The target is L-threonylcarbamoyladenylate synthase from Acidimicrobiia.

Target sequence: MNLHELIADTLRSGEVVVLPTDTVYGLVANPRSASAMQRLFDLKGRSEGVPIAVLVGSTSDARALVRANDLFDDLAAQHWPGSLTLVADAVDDSLLIGEAQGSLGVRVPDHPLIAAVTSIFGAIAATSANRHGSPTLTQASDVEKEFGGYVDLIVDGGRLDGAPSTVVDVRGSSPIVLREGAISLDHE

Starting minibinder: NFDYGVLIIDPDADLSDEDMEKLKKIAKAFRKKRKKNAGKKNPKKPVATFSPESKHVPDALVELALQ

Here is the predicted structure of the unmutated complex.
């Protein structure tokens, strides 16, 4: 097997891994595993009150998870693959991403490792690799110091010191920015 | 002997499919020790790092992980 298959197998086992993304290092788990998601929430330190996004490999895969509307499609066409998370109504409740009242945050990252892993495994739950309320950790060695006792493996993507994704709620007629991040929506 | 361990893997490490199978065994063994030793302060924690200069996974590391 190769590294992408090792990551997918680890996720199938219900374990947490650390992966580089196009934004920050992420704590990653199988969103359909109750035990894995509980461990992910425990690692963040404020479980259930912190929404966890789902990463997928294409806009088509993202649309399969949500009720896409024209606003969703317009923003996805402009920014994906990229650093924009769209919050939309979930089409089913099998994804264990926290206390989201039928909603789901979804993103297509611009990162070859994430594209490869999602092509093998499917949708992955991801949140920034930091304790809730703390700054993001920018190097694999710093992630190891904080989380190495809790995860099976850390993939070293070098230094990642960019902003996290911008989070936008698209369920209404106009976008609502829930988090300012790497992308500015100046002309919403 | 150690209380738990973790793997750090660079995607550019030049490791064979056989080496990846060894890493799977190591990760599973580290996971088992990690769960056994949950909550211990200052446990021994080997960090096995595989960089672009890495050429193989040593059998000795597999043996250590399985202790």
């Amino acid at each position: 097997m190769n590294l992408h298959e090792l990551i997918a197998d680890t996720l199938r086992s219900g374990e947490v891994v650390v992966l580089p993304t196009d934004t920050v290092y992420g704590l990653v788990a199988n969103p359909r595993s109750a035990s894995a998601m509980q461990r992910l929430f425990d690692l963040k330190g404020r479980s259930e009150g912190v929404p966890i996004a789902v990463l997928v490999g294409s806009t088509s895969d993202a649309r399969a998870l949500v009720r896409a509307n024209d606003l969703f499609d317009d923003l996805a066409a402009q920014h994906w693959p990229g650093s924009l998370t769209l919050v939309a109504d979930a089409v089913d409740d099998s994804l264990l991403i926290g206390e989201a009242q039928g909603s789901l945050g979804v993103r297509v990252p611009d990162h070859p490792l994430i594209a490869a892993v999602t092509s093998i495994f499917g949708a992955i739950a991801a949140t920034s690799a930091n304790r809730h309320g703390s700054p993001t950790l920018t190097q694999a060695s710093d992630v190891e110091k904080e989380f190495g006792g809790y995860v099976d493996l850390i993939v070293d993507g070098g230094r990642l010191d960019g902003a996290p994704s911008t989070v936008v709620d698209v369920r209404g007629s106009s976008p609502i920015v829930l988090r300012e991040g790497a992308i500015s929506l100046d002309h919403e | 002997n150690f209380d738990y361990g973790v793997l750090i893997i660079d995607p550019d490490a030049d490791l064979s499919d056989e080496d990846m199978e060894k890493l799977k065994k190591i990760a599973k063994a580290f996971r088992k020790k990690r769960k056994k030793n949950a909550g211990k302060k200052n446990p021994k924690k080997p960090v096995a790092t595989f960089s672009p200069e890495s050429k193989h996974v040593p059998d000795a590391l597999v043996e250590l992980a399985l202790q």

Every structure and binding outcome here is a computed prediction, not a measurement.

## Y4L in the first strand

Binder Y4 rests against target G149, so what happens when it becomes leucine? Predicted affinity falls. L4 has no lasting contact with the target, probably because it lacks the reach of the aromatic ring.

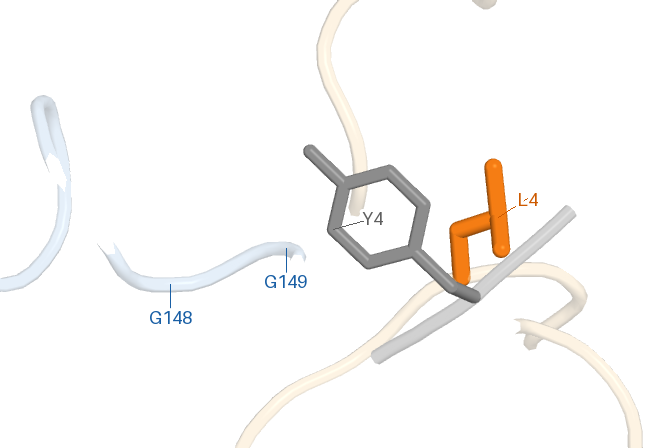
Y4L near target G148 and G149, with the old side chain gray, the new one orange and target residues blue. These views use one predicted model apiece and draw its polar contacts as dashes; the description keeps to bonds found in a majority of the models.

## L7N+R31G across strand and helix

The backbone of binder L7 hydrogen-bonds to target I154, while binder R31 forms salt bridges with target E15 and D152. How does L7N+R31G fare? It ranks far lower, and the binder cannot be placed reliably on the target. Glycine cannot make those salt bridges and asparagine may unsettle the strand, so either mutation could be responsible.

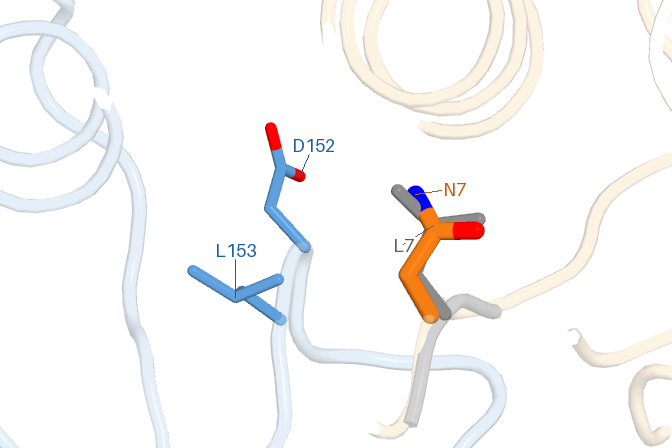
L7N beside target D152 and L153.

## M20F in the first helix

What if binder M20, nestled against target M1, N2, L3 and L6, becomes phenylalanine? The mutant is predicted to bind better and becomes the best design so far. F20 touches the same residues, suggesting that a broad, rigid ring fills this largely hydrophobic patch better than flexible methionine.

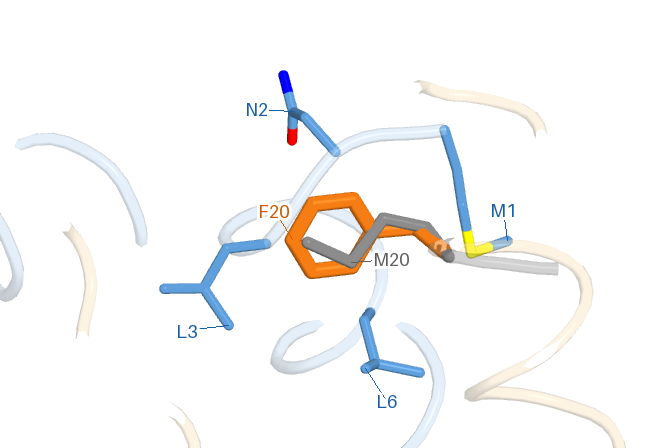
M20F with target M1, N2, L3 and L6.

## D17P in the same helix

Binder D17 leans on target M1. Does a proline here make a difference? Predicted affinity is essentially unchanged, and D17P is not kept. P17 only grazes target M1, so that contact seems to count for little.

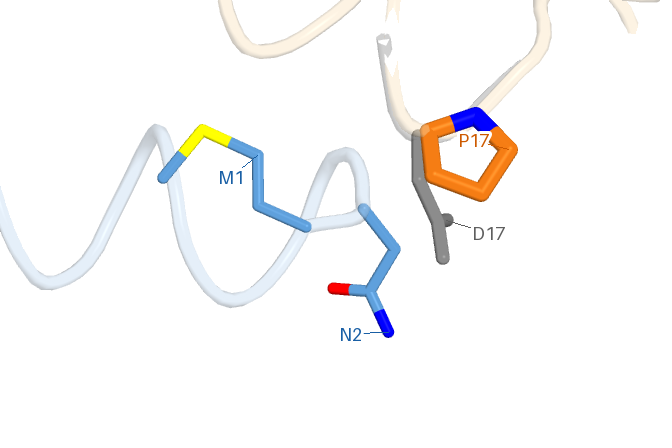
D17P near target M1 and N2.

## P11A+S51T in the loops

Binder P11 sits against target L3 and V155, whereas binder S51 makes no consistent contact. What does P11A+S51T do? It comes out behind in the prediction. A11 trades the proline's packing for a backbone hydrogen bond to target D156, T51 stays unengaged, and binder K45 and V47 lose hold of target E144. Losing the proline is the likelier cause, though neither mutation is tested alone.

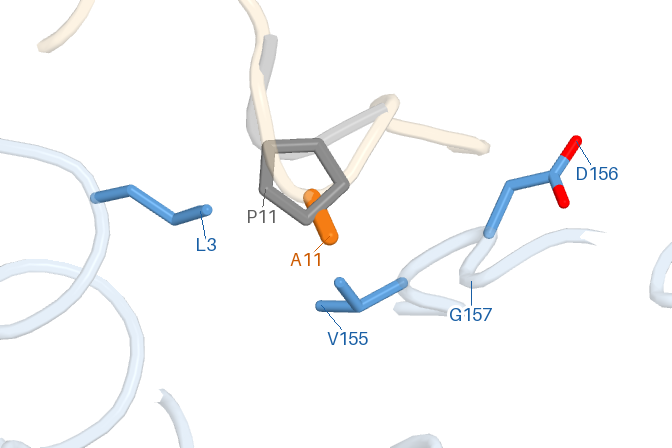
P11A with target L3, V155, D156 and G157.

## F20T at the target's N-terminus

How does threonine compare with binder F20, which covers target M1, N2, L3 and L6? F20T ranks lower. Of that group, T20 reaches only N2, and a short, polar side chain is presumably a poor partner for the surrounding methionine and leucines.

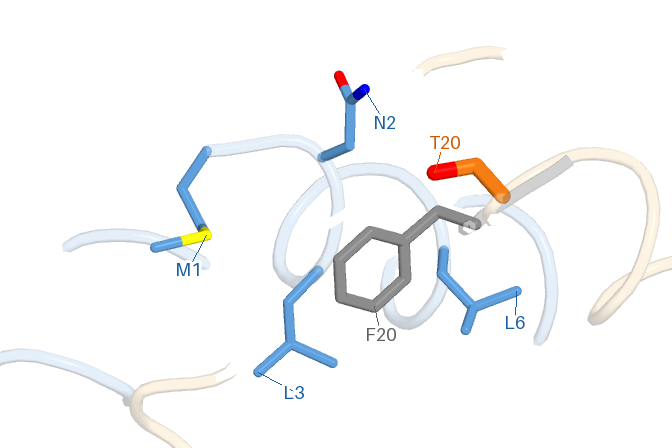
F20T with target M1, N2, L3 and L6.

## G5D+F20L at separate patches

Binder G5 brushes target G148 and V151, and binder F20 lies on the target's N-terminal patch. Where does G5D+F20L land? Predicted affinity falls sharply. D5 makes only glancing contacts, while L20 meets target N2, E5 and L6 but misses M1 and L3. Both the lost ring and a new negative charge on a strand that runs past target D152 may contribute.

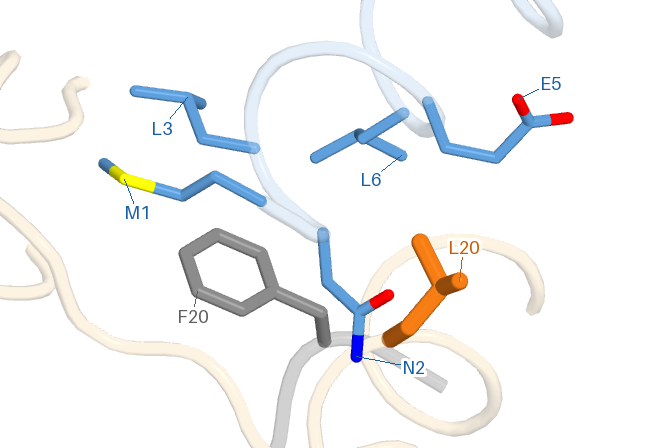
F20L with target M1, N2, L3, E5 and L6.

## K35R along the helix

Binder K35 forms a salt bridge with target E15. Does it matter if arginine supplies the charge? K35R ranks about level with the best design so far, so lysine stays. R35 keeps the bridge but also sits near the positive target R39, which may cancel any benefit.

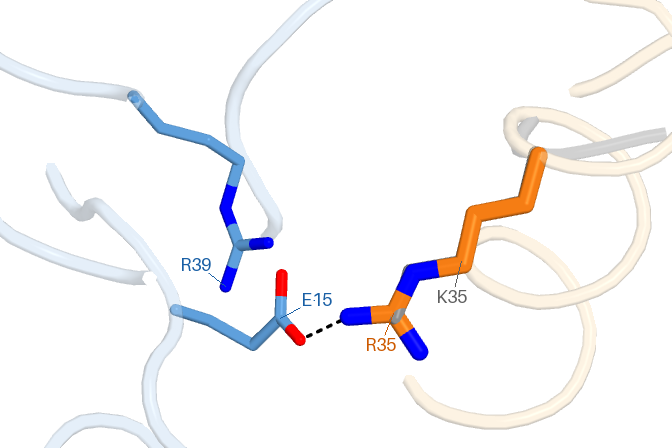
K35R near target E15 and R39.

## L7Y+R31H with ring side chains

In the best design so far, binder L7 pairs with the backbone of target D152 and I154, and binder R31 bridges to target E15 and D152. What comes of L7Y+R31H? The mutant is predicted to bind far worse. Y7 retains only the bond to target I154, and H31 hydrogen-bonds to target E15 with no salt bridges. Histidine, short and mostly neutral, probably suits this acidic patch poorly, but tyrosine may carry its own cost.

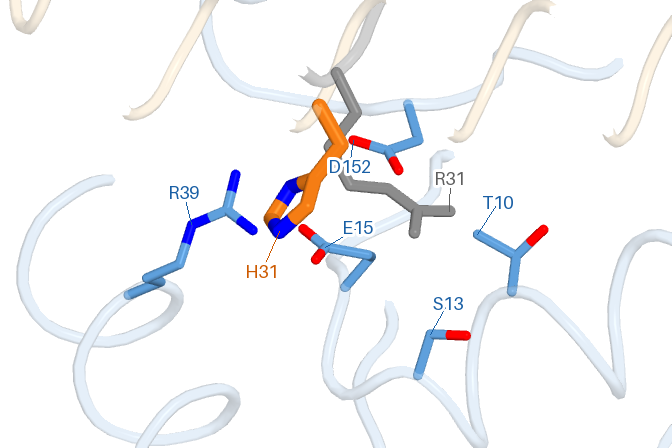
R31H with target T10, S13, E15, R39 and D152.

## A13I+P46G outside the contact surface

Neither A13, in a binder loop, nor P46, in its second strand, keeps contact with the target. What is the effect of A13I+P46G? Predicted affinity rises, and both mutations join M20F in the best design so far.

The new residues do not engage the target either. Elsewhere, binder Y4, V6 and K45 gain packing against target G148, L153 and E144, respectively, and binder D10 no longer sits near the like charge of target D156, although binder P11 and D17 lose some contact. The binder may settle differently, but the contacts give no direct explanation and neither mutation can claim the credit alone.

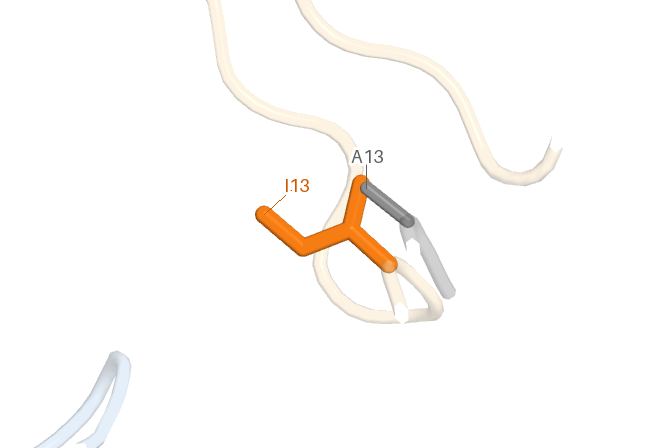
A13I, with no target residue close enough to draw.

## L7P in the paired strand

What happens when proline replaces binder L7, whose backbone bonds to target D152 and I154? The mutant comes out far behind in the prediction. P7 touches target L153 and keeps the bond to I154, but loses the bond to D152. Proline has no backbone NH to donate and likely distorts the strand, though the loss of leucine's side chain may matter too.

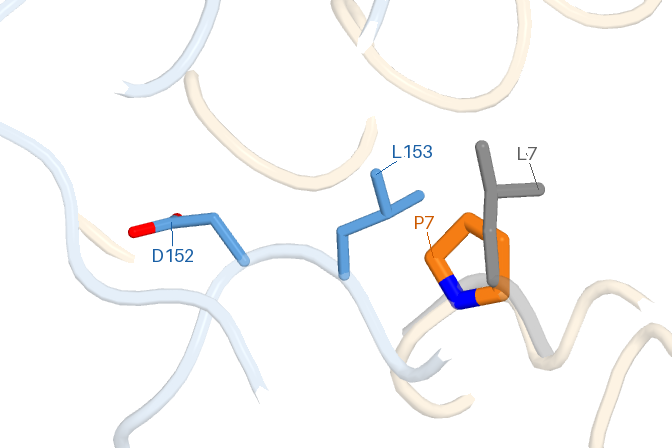
L7P beside target D152 and L153.

## L7T+F20I with branched side chains

Binder L7 pairs with the target's strand, and binder F20 now contacts target M1, N2 and L3. How does L7T+F20I compare? Predicted affinity is much lower. T7 meets target L153 but drops the backbone bond to D152, while I20 touches only target N2 and L6. Threonine usually suits strands, so a preference for that shape does not seem enough to rescue this pair.

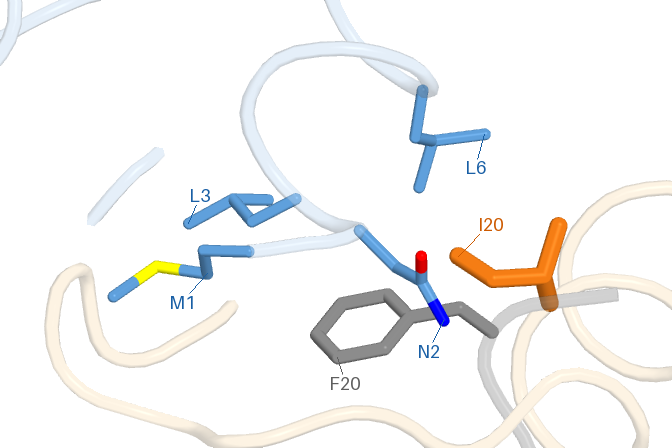
F20I with target M1, N2, L3 and L6.

## I9M+F20I around target L3

Binder I9 presses against target L3 and L153 and bonds to the backbone of I154 and D156. Binder F20 also touches target L3, so what follows from I9M+F20I? The mutant ranks lower. M9 preserves the isoleucine's contacts, but I20 reaches only target N2, and binder K24 loses its salt bridge to target D9. That points toward F20I without proving it.

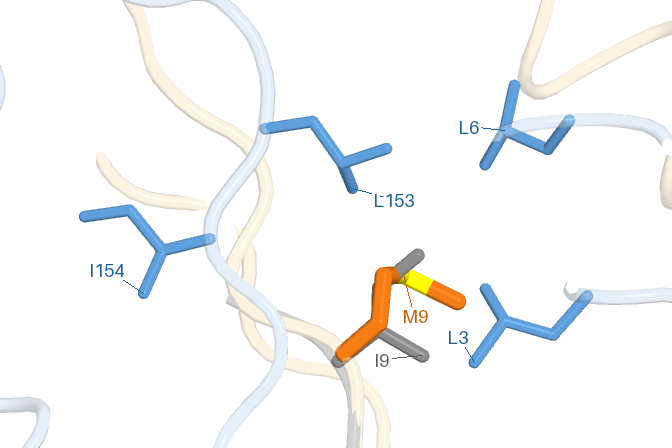
I9M with target L3, L6, L153 and I154.

## L23F+R34Y on the helix

Binder L23 skims target L6. Binder R34 forms salt bridges with target E15 and D152 and lies against Y150 and V151, near R39. What does L23F+R34Y bring? Predicted affinity falls steeply. F23 makes firmer contact with target L6, but Y34 only grazes target G149 and Y150. The lost salt bridges are the most plausible cause, although the mutations are not separated.

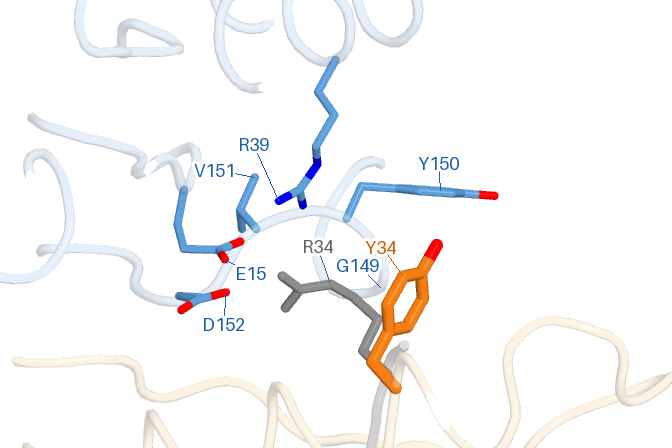
R34Y with target E15, R39, G149, Y150, V151 and D152.

## L7Y on its own

With binder R31 intact, how does tyrosine do in place of binder L7, the backbone partner of target D152 and I154? L7Y is predicted to bind much worse. Y7 keeps those bonds and even adds contact with target L6 and L153, so the contacts do not explain the drop. Perhaps leucine's size and shape help seat the strand or support the binder's fold.

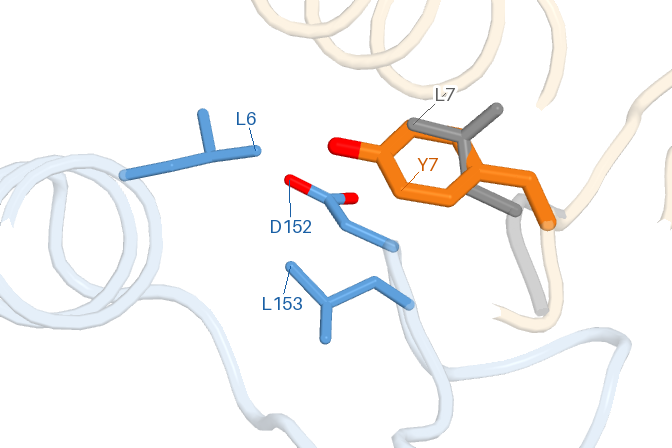
L7Y with target L6, D152 and L153.

## L7K with a positive charge

And if binder L7, paired with target D152 and I154, becomes lysine? The mutant ranks far lower, and no dependable binding arrangement emerges. A charge may be hard to accommodate at a position that seems fitted to leucine.

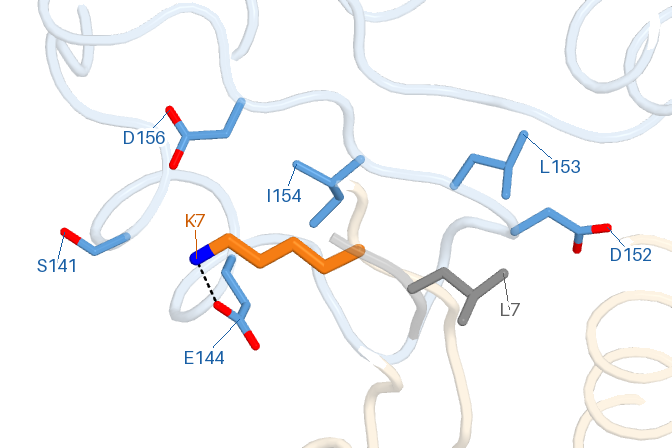
L7K with target S141, E144, D152, L153, I154 and D156.

## What this target wants

The best design overall is A13I+M20F+P46G, which has a confidently modeled interface and is predicted to bind far better than the start.

Final sequence: NFDYGVLIIDPDIDLSDEDFEKLKKIAKAFRKKRKKNAGKKNPKKGVATFSPESKHVPDALVELALQ

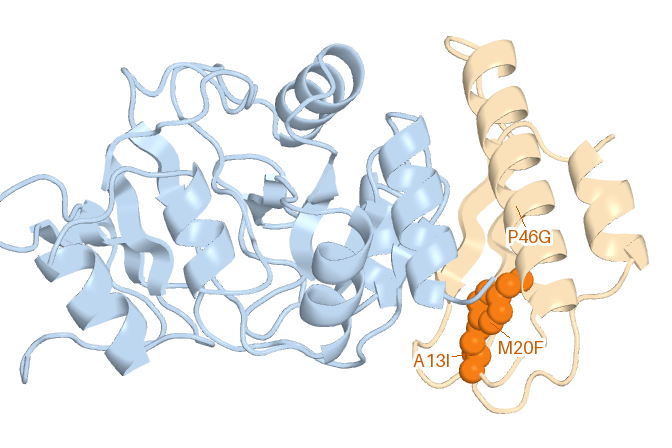
The final complex, with the target pale blue, the binder pale orange and the side chains that differ from the start as orange spheres.

The predictions favor a binder strand whose backbone, at L7 and I9, pairs with target D152, I154 and D156. Along that stretch, they prefer tyrosine to leucine at binder position 4, against target G148 and G149, and probably proline at 11. Binder position 7 is best left as leucine: every mutant that changes it ranks far lower, including proline, tyrosine and lysine on their own.

On the binder's helix, the predictions favor an aromatic F20 against target M1, N2 and L3, and every mutant with a smaller residue there falls behind. They also favor positive side chains facing the target's acids: binder R31, R34 and K35 around target E15 and D152, with arginine an equal option at 35. Binder K24 and K45 bridge to target D9 and E144, respectively, though neither is varied. Removing the charge at 31 or 34 looks risky, with the caveat that the evidence comes from double mutants.

Outside the interface, A13I+P46G is favored as a pair. Within it, the predictions argue against shrinking the aromatic side chains, giving up the arginine salt bridges or replacing the leucine in the paired strand.